# Substitutions in an antibody Fv modelled against Medicago truncatula ribonuclease H

The surface that the Fv covered on Medicago truncatula ribonuclease H comprised a helical face of mixed charged and nonpolar residues, an adjoining loop near the C terminus, and a stretch near the N terminus. All structures and all effects on binding described here came from computation, not experiment.

Target sequence: MMCLSNDTWSLTRLSFYIQNSADTIKSSFQNSSATPHDRMVRWNSNNHLCHILNVDGSCSGIPTRAGYGGIIRNSAGLYLSCFSGFIADSTDILLAELTAIHRGFSIASDMGVNEMACYSDSLLSINLITGQASKYHAYAVLIQDIKDLLSSHNFSIQHCLREGNQCADFMAKFGASSNNVCFIHPSPPQDLHVLLRNDAIGTCFPRA

Starting Fv sequence: VH: QVQLQQSGAELVKPGASVKLSCKASGYTFTWFIMNWVRQRPEQGLEWIGWIDPLLGQTQYNEKFKGKATLTTDTSSSTAYMQLSRLTSEDSAVYFCARSLDPTVPTYWGQGTLVTVSA VL: DIVMTQSPATLSVTPGDRVSLSCRASQSDDDGFHWYQQKSHESPRLLIKYAYQSESGIPSRFSGSGSGSDFTLSINSVEPEDVGVYYCQNYEDNPITFGAGTKLELK

Here is the predicted structure of the unmutated complex.
């Protein structure tokens, strides 16, 4: 059992961490040898001096359920944590997207992260958070909480393309299919592993 | 510093209701979920339920549905639990406990003793 | 509901002993268990989460281990301040259940 902080890790968590670290280090040395044009997209690990948060909301399933999720990586792009949650009593995708941002900021703050770039594929959410919209918005309290988190930390929020946000999309769908309103995963779900590996090795995807 | 200050001890008669409070300080109340847990004398811990102050969602242990009602007041950073139709079996210490993941009650209040006596 | 069985019910120890407290769930849990310490007249204190992860500020003599439905809290050198009741908790989302506790006491 390896202890990288004050914690003892399960064999499964340790195994994943070692593999993900190796993949990330290898990708750093091979670095975007894929030469994408505007039509190819990948998860962007190369532009950060801080922690990286990717978030997404989802309304999926039969019957439709809303969920949110995200993933936190360090400035080197190494996996640190992932989270997901179910949203009861609503199937509004905007609420799911905003909740994903709020939970991600709250979790990062609780981890002691003071500097982080958050990526969302919801332009509407980003505009509401960064803009001066004068309307009396239904989610005004949630939006203000997010603004307060931004102003009390060195956090930022930026847009990413959906195709480069696949880990967060998976976590949002996982949340929508679950009953937990906020689950911080002790190790990543098994089906997430391939998506994390794709991000770490710089896999590119066509734009839809 | 995170603090959860719970209301003082209650002495009540069978059939009454009480409303217990848990005032949070040292953190932003809506960022975290609040659990409630009961401990009866010489017995272990029983999960009652949780409430999400951000979204207003609740989850209850089936055993406590109809007995406990969880609410919050975000303007005062206070969580509440109302216990109804009290019997002597409800005499216990009641804890609030903050968490991000509601399945991991992390920071606990000092507890409120409720005594139900004829 | 998942039943959490803790053993032994009471453990009498001498300071410096290595001790192990056992917790078995009636169903397998992929993510493990949480462990709490409750000293006399105090609130429970989270020691170990997700079977293995020590909470901030917890002495290194406490460690968690196990998998499936069987989990162990170990104290590698008991100190007098460790007297109290230790509870395990399942990770299932409804209902959350706790074991009946193991009382740790000095001889």
């Amino acid at each position: 059992m390896m202890c990288l902080s004050n914690d003892t890790w399960s064999l499964t968590r340790l195994s994943f961490y070692i593999q993900n670290s190796a993949d990330t280090i290898k990708s750093s040395f091979q670095n975007s040898s894929a030469t994408p044009h505007d039509r190819m997209v990948r998860w962007n690990s190369n532009n950060h001096l801080c922690h990286i948060l990717n978030v997404d909301g989802s309304c999926s399933g039969i019957p439709t359920r809303a969920g949110y999720g995200g993933i936190i990586r360090n400035s080197a792009g190494l996996y640190l944590s992932c989270f997901s949650g179910f949203i009861a009593d609503s199937t509004d995708i905007l609420l799911a997207e905003l909740t994903a941002i709020h939970r991600g900021f709250s979790i990062a703050s609780d981890m002691g992260v003071n500097e982080m770039a958050c990526y969302s594929d919801s332009l509407l959410s980003i505009n509401l958070i960064t803009g001066q919209a004068s309307k009396y918005h239904a989610y005004a309290v949630l939006i203000q909480d997010i603004k307060d988190l931004l102003s009390s930390h060195n956090f930022s929020i930026q847009h990413c393309l959906r195709e480069g946000n696949q880990c967060a999309d998976f976590m949002a769908k996982f949340g929508a299919s679950s009953n937990n309103v906020c689950f911080i995963h002790p190790s990543p779900p098994q089906d997430l592993h391939v998506l994390l590996r794709n991000d770490a090795i710089g896999t590119c995807f066509p734009r839809a | 510093q995170v603090q959860l200050q719970q209301s003082g001890a209650e002495l009540v008669k069978p059939g009454a209701s009480v409303k217990l409070s848990c005032k949070a300080s040292g953190y932003t109340f809506t960022w975290f979920i609040m659990n409630w847990v009961r401990q009866r004398p010489e017995q272990g811990l029983e999960w009652i339920g949780w409430i999400d102050p951000l979204l207003g969602q609740t989850q209850y242990n089936e055993k406590f549905k109809g007995k406990a009602t969880l609410t919050t007041d975000t303007s005062s950073s206070t969580a509440y639990m109302q216990l109804s139709r009290l019997t002597s079996e409800d005499s216990a210490v009641y804890f609030c406990a903050r968490s991000l993941d509601p399945t991991v009650p992390t920071y606990w209040g000092q507890g409120t003793l409720v005594t139900v006596s004829a | 509901d998942i039943v959490m069985t803790q053993s032994p019910a009471t453990l009498s120890v001498t300071p410096g002993d290595r001790v192990s407290l056992s917790c078995r769930a009636s169903q397998s849990d992929d993510d493990g268990f949480h462990w709490y310490q409750q000293k006399s007249h105090e609130s429970p204190r989270l020691l170990i989460k997700y079977a293995y992860q020590s909470e901030s500020g917890i002495p290194s003599r406490f460690s968690g281990s196990g998998s499936g439905s069987d989990f162990t809290l170990s104290i590698n050198s008991v100190e007098p301040e460790d007297v109290g009741v230790y509870y395990c908790q399942n990770y299932e989302d409804n209902p959350i259940t706790f074991g009946a506790g193991t009382k740790l006491e000095l001889k």

Binder residues are labelled HC (heavy chain) or LC (light chain), and unlabelled residues belong to the target. Numbering runs sequentially along each chain and follows no antibody scheme. Each variant was made from, and compared with, the incumbent, the best design up to that point.

## Heavy-chain loops on the helical face and C-terminal loop

HC I33F/P53T was predicted to raise affinity greatly. In CDR-H1, HC Ile33 had only grazed Val181 and Cys182, whereas phenylalanine rested against both and reached Arg103. The larger ring plausibly filled space between helix and loop. At HC 53, in CDR-H2, neither proline nor threonine made lasting contact with the target, although that substitution was not tested separately. Both substitutions were carried forward.

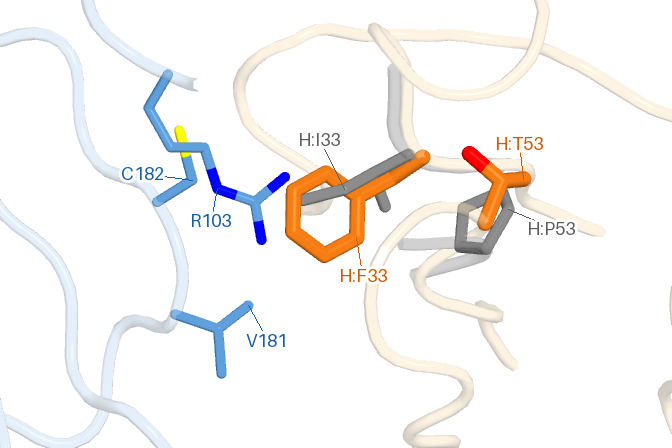
HC I33F/P53T near Arg103, Val181 and Cys182, with old side chains in gray, new ones in orange and target residues in blue. Only one of the repeated predictions is pictured each time, with dashes for its possible hydrogen bonds; the text follows the consensus of the predictions, so the two can differ.

The modelled grip of the HC L100F and LC Y52H variant loosened sharply. HC Leu100, in CDR-H3, had nestled among Ser106, Ile107, Asp110 and Ile184, while LC Tyr52, in CDR-L2, had no stable contact in this incumbent. The variant could not be placed reliably on the target. A rigid ring may have crowded the leucine site, but that remained conjecture.

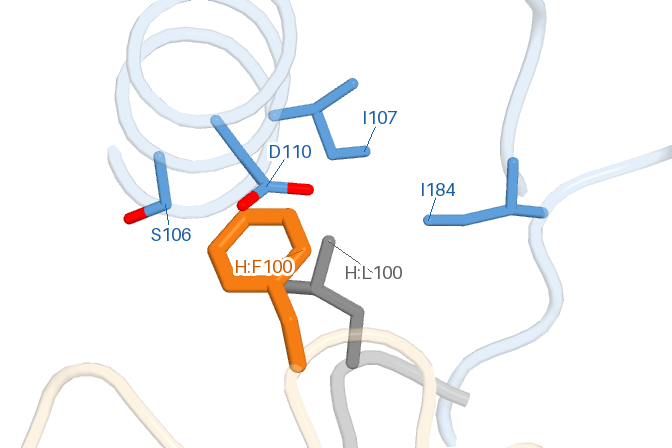
HC L100F with Ser106, Ile107, Asp110 and Ile184.

HC Q57T/P102V was predicted to leave the binder much better able to bind. HC Pro102 had lain against Cys182; valine contacted Val181 and formed a backbone-to-backbone hydrogen bond with Cys182, while HC Asp101 gained a bond to the Ile184 backbone. Unlike proline, valine has an amide hydrogen to donate, which may have helped CDR-H3 pair with this loop. HC Thr57 only brushed Ala88 and Asp89, where glutamine had leaned on Ala88. This variant became the incumbent.

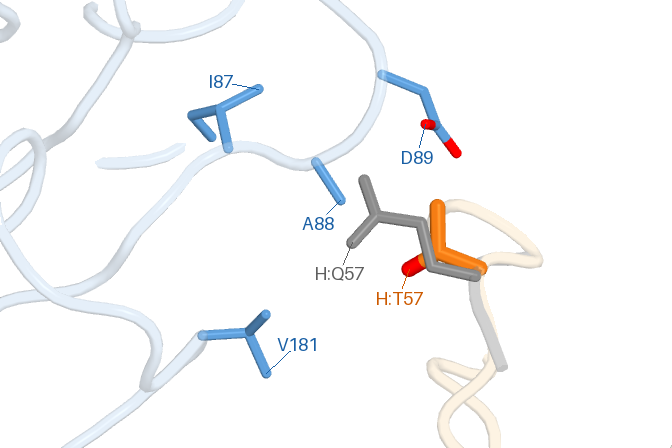
HC Q57T with Ile87, Ala88, Asp89 and Val181.

Given HC L54E/L100H, the binder was expected to bind worse. HC His100 kept the leucine's neighbours and added hydrogen bonds to Ser106 and Asp110. In CDR-H2, HC Glu54 still touched His102 and Leu142 but brought its negative charge close to Asp145, which lost its hydrogen bond with HC Thr30. Repulsion, or the cost of burying polar groups, may have outweighed the new bonds.

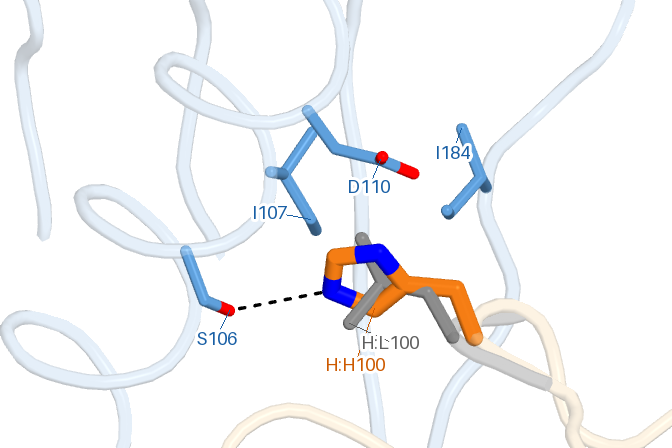
HC L100H with Ser106, Ile107, Asp110 and Ile184.

Computed affinity after HC D52H/D101S stood far below that of the incumbent. HC Asp52 had formed a salt bridge with Arg103, and HC Asp101 had contacted Phe183 and bonded to the Ile184 backbone. No dependable model of the complex emerged. Removing the charge partner of Arg103 was a plausible cause, though the two losses could not be separated.

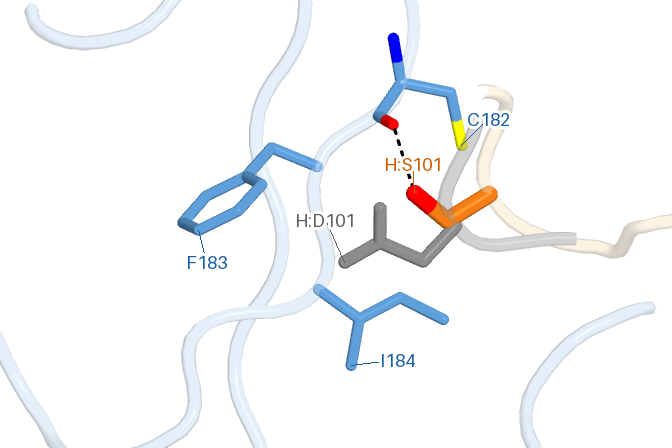
HC D101S with Cys182, Phe183 and Ile184.

The predicted effect of HC D101W/V102N was much weaker binding. Both substitutions fell in the CDR-H3 segment that ran alongside Val181 to Ile184 and hydrogen-bonded to its backbone. The variant's position on the target was uncertain, so no new contacts could be assigned. A bulky indole beside a polar replacement for valine may have disrupted this close fit.

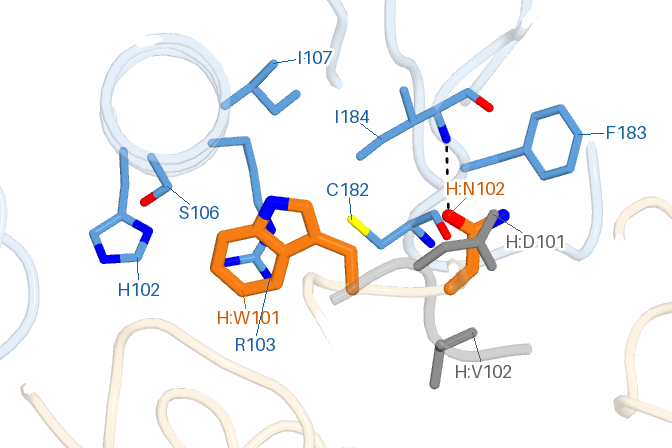
HC D101W/V102N with target residues including Arg103, Cys182, Phe183 and Ile184.

## CDR-H3 and the light-chain edge

HC L100I with LC G32N raised predicted affinity. Isoleucine retained the leucine's contacts with Ser106, Ile107, Asp110 and Ile184, and LC Asn32, in CDR-L1, skimmed Phe183, where glycine had made no lasting contact. HC Asp101 gained contact with Cys182, HC Val102 shifted from Val181 to Asn180, and LC Tyr52 settled against Thr8, although LC Tyr50 lost its bond to the Ile184 backbone. These shifts suggested a subtly better fit without identifying which substitution produced it. Both were retained in the new incumbent.

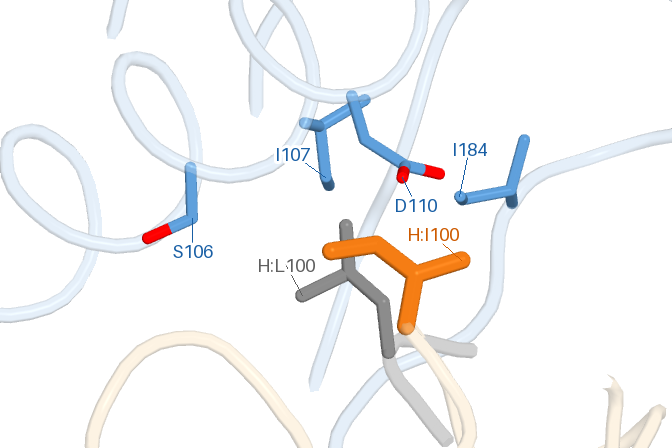
HC L100I with Ser106, Ile107, Asp110 and Ile184.

The computed grip of the LC S54N/Y91R variant loosened. LC Tyr91, in CDR-L3, had hydrogen-bonded to Asn180 and touched both it and Phe183; arginine kept only Phe183. LC Asn54 lacked the backbone hydrogen bond that serine had made to Asp7, and HC Ile100 lost contact with Ile184. Lost contacts at either light-chain site could have accounted for the decline.

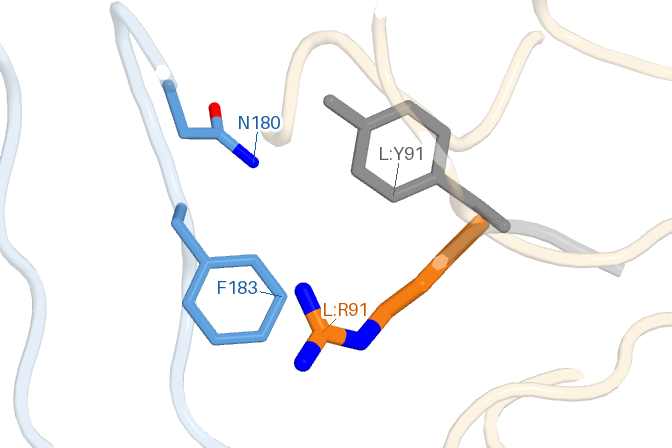
LC Y91R with Asn180 and Phe183.

HC L54M with LC Y52R was predicted to leave the Fv about as able to bind as before. Methionine preserved the contacts with His102 and Leu142 and reached Asp145 without bringing a charge. LC Arg52 gave up the tyrosine's contacts with Thr8 and Ser10 and its backbone bond to Thr8. Either both changes were tolerated or their effects offset each other, and the incumbent stayed.

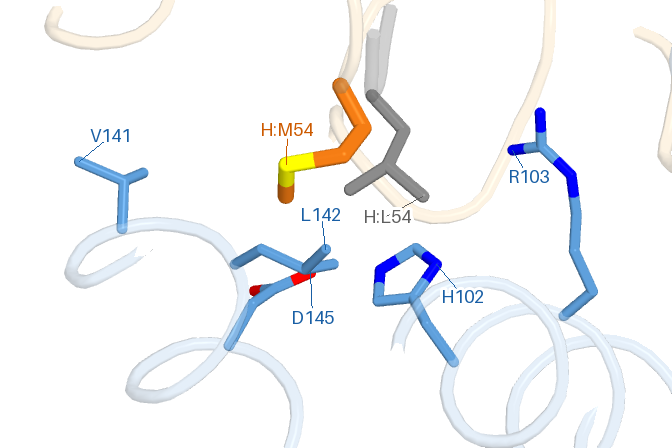
HC L54M with His102, Arg103, Val141, Leu142 and Asp145.

With LC Y52G/D93E, the binder was expected to bind essentially no differently. LC Gly52 lost the ring's contacts with Thr8 and Ser10 but still hydrogen-bonded to Thr8 through the backbone. LC Asp93 had been only marginally in touch with Asn179 and Asn180, and glutamate made no persistent contact. Neither original side chain appeared essential, and the substitutions were not adopted.

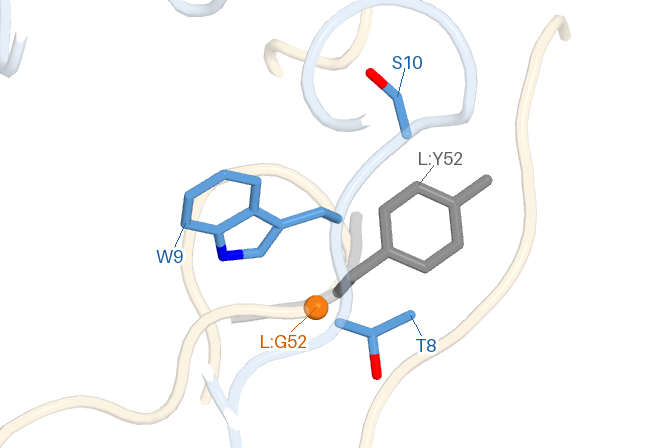
LC Y52G with Thr8, Trp9 and Ser10.

Predicted affinity after LC D31F/S54T fell below that of the incumbent. LC Asp31, in CDR-L1, had hydrogen-bonded to Ser10; phenylalanine could not do so and merely grazed Pro186. LC Thr54 lost the backbone bond to Asp7, and LC Tyr52 slipped off Thr8. The light chain seemed to have traded polar attachments to the N-terminal stretch for very little nonpolar contact.

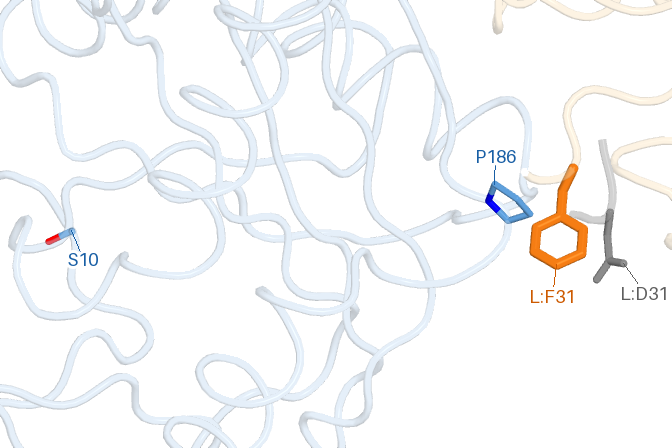
LC D31F with Ser10 and Pro186.

## CDR-H1, CDR-H2 and the flanking contacts

The predicted effect of HC L54G with LC Y52G was far weaker binding. HC Gly54 left His102 and Leu142 without the leucine's cover, and a new salt bridge between HC Arg98 and Asp110 did not compensate. LC Gly52 again kept its backbone bond to Thr8. Because LC Y52G had been tolerated alongside LC D93E, loss of the heavy-chain leucine was the more probable cause.

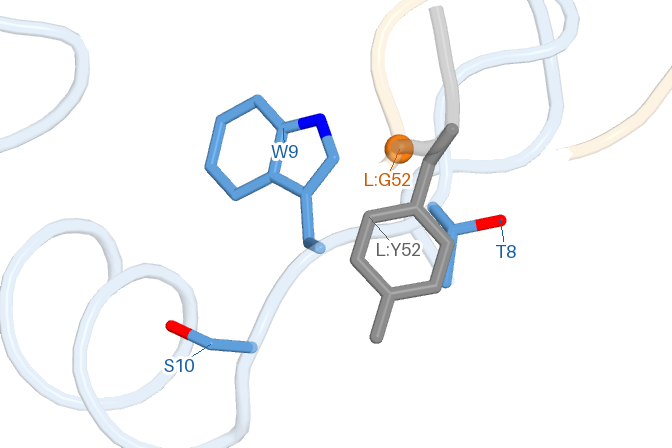
LC Y52G with Thr8, Trp9 and Ser10.

LC Y52N/S54L lowered computed affinity. Neither new residue held on to the target, so the CDR-L2 backbone bonds to Thr8 and Asp7 both disappeared. Farther away, LC Tyr91 and HC Val102 lost touch with Asn180. Since LC Tyr52 had been replaceable in other variants, the change at LC Ser54, or the combined loss of both bonds, offered a likelier explanation than removal of the ring.

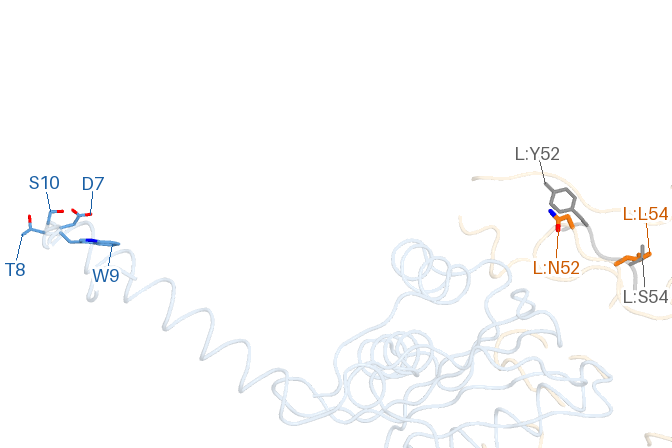
LC Y52N/S54L with Asp7, Thr8, Trp9 and Ser10.

The modelled grip of the HC F33V/D52G variant loosened greatly, and the Fv adopted a different orientation. HC Phe33 had spanned Arg103, Val181 and Cys182, while HC Asp52 had paired with the arginine's charge. Valine made only glancing contact with Ala88 and Val181, and glycine with Asp89. Stripping both partners from Arg103 probably removed an anchor that had positioned the heavy chain.

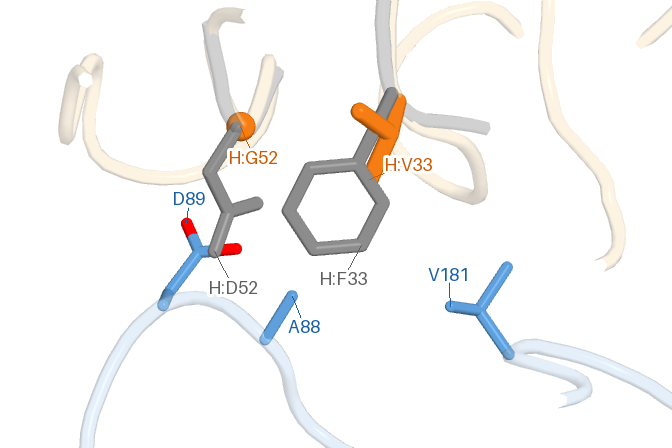
HC F33V/D52G with Ala88, Asp89 and Val181, the old binder overlaid on the new pose.

HC D101A with LC Y52N was predicted to leave the binder less able to bind. HC Ala101 still touched Cys182 and Ile184 but lost Phe183 and the hydrogen bond to the Ile184 backbone. LC Asn52 again disengaged from Thr8 and Ser10. HC Trp31 also withdrew from Ser106 and Ser109, and HC Ile100 from Ile184, suggesting a wider rearrangement to which either substitution could have contributed.

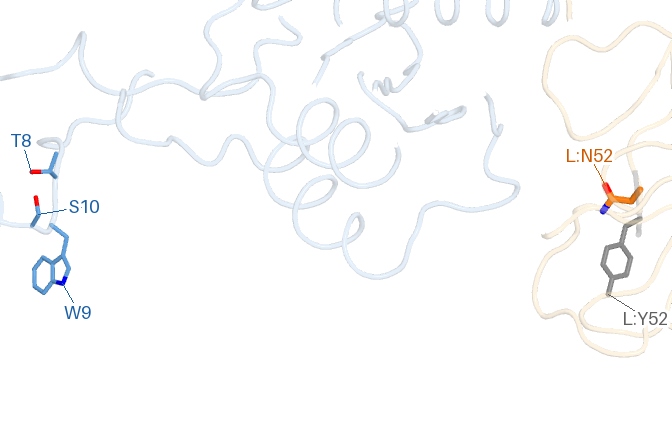
LC Y52N with Thr8, Trp9 and Ser10.

Given HC W31M and LC Y91R, the Fv was expected to bind about as well as the incumbent, which was kept. HC Met31 preserved the tryptophan's contacts with Ser106, Ser109 and Leu149, though not His153. LC Arg91 again lost Asn180 and kept Phe183, but this time it also reached Pro186 and bonded to the Ile184 backbone. These alternative contacts may have offset the losses, so the arginine's effect appeared to depend on context.

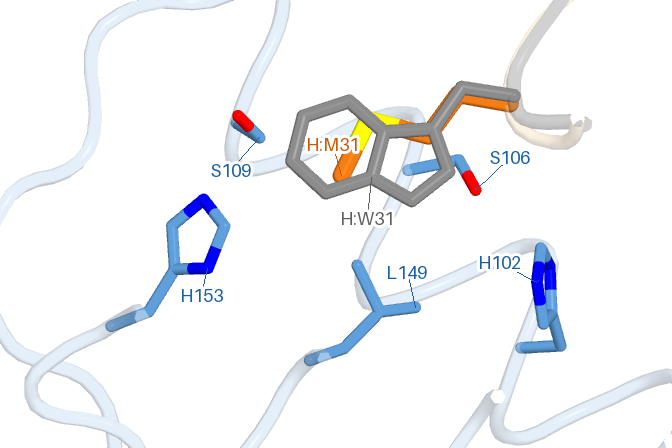
HC W31M with His102, Ser106, Ser109, Leu149 and His153.

Computed affinity after HC L54F/D101E stood below that of the incumbent. HC Phe54 added Thr99 to the contacts with His102 and Leu142. HC Glu101 kept the bond to the Ile184 backbone but lost Phe183, while HC Val102 and LC Tyr91 parted from Asn180. The larger side chains may have shifted the fit along the C-terminal loop, although the contacts did not show which was responsible.

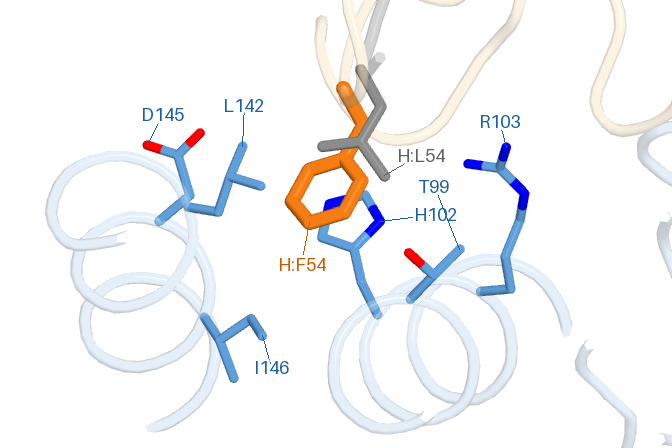
HC L54F with Thr99, His102, Arg103, Leu142, Asp145 and Ile146.

## The interface as a whole

The best design was the incumbent established by HC L100I and LC G32N, which also carried HC I33F/P53T/Q57T/P102V. It was predicted to bind far better than the starting Fv, and its interface was modelled with confidence.

Final Fv sequence: VH: QVQLQQSGAELVKPGASVKLSCKASGYTFTWFFMNWVRQRPEQGLEWIGWIDTLLGTTQYNEKFKGKATLTTDTSSSTAYMQLSRLTSEDSAVYFCARSIDVTVPTYWGQGTLVTVSA VL: DIVMTQSPATLSVTPGDRVSLSCRASQSDDDNFHWYQQKSHESPRLLIKYAYQSESGIPSRFSGSGSGSDFTLSINSVEPEDVGVYYCQNYEDNPITFGAGTKLELK

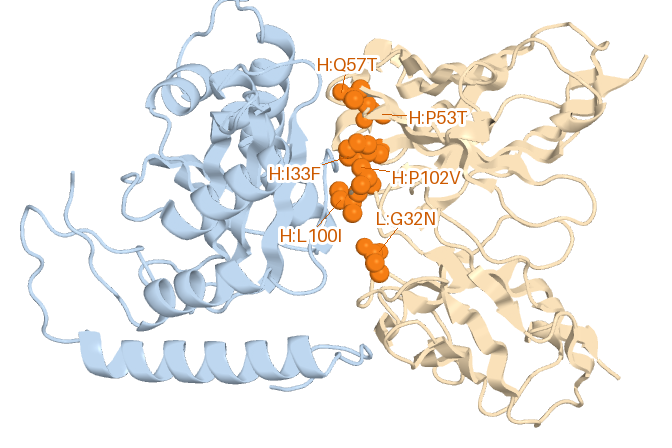
The whole final complex, with the target in pale blue, the binder in pale orange and side chains that differ from the start as orange spheres.

Because substitutions came in pairs, preferences at single positions remained inferences. On the helical face, the predictions favored an aromatic ring at HC 33 and an aspartate at HC 52, both engaging Arg103. They also favored a medium-sized nonpolar residue, leucine or methionine, at HC 54 against His102 and Leu142, and a branched aliphatic residue at HC 100 between Ile107 and Ile184. Tryptophan or methionine served at HC 31 over Leu149.

Along the C-terminal loop, the predictions favored aspartate at HC 101 and valine at HC 102, hydrogen-bonded to the backbone of Ile184 and Cys182, respectively. At the N-terminal stretch, they favored keeping LC Asp31 and LC Ser54 for their bonds to Ser10 and Asp7, whereas the ring of LC Tyr52 appeared dispensable.

Changes to avoid, on the same computed evidence, were removing the partners of Arg103, placing glycine at HC 54 or an acid there beside Asp145, introducing phenylalanine or histidine at HC 100, and replacing HC Asp101 or LC Ser54.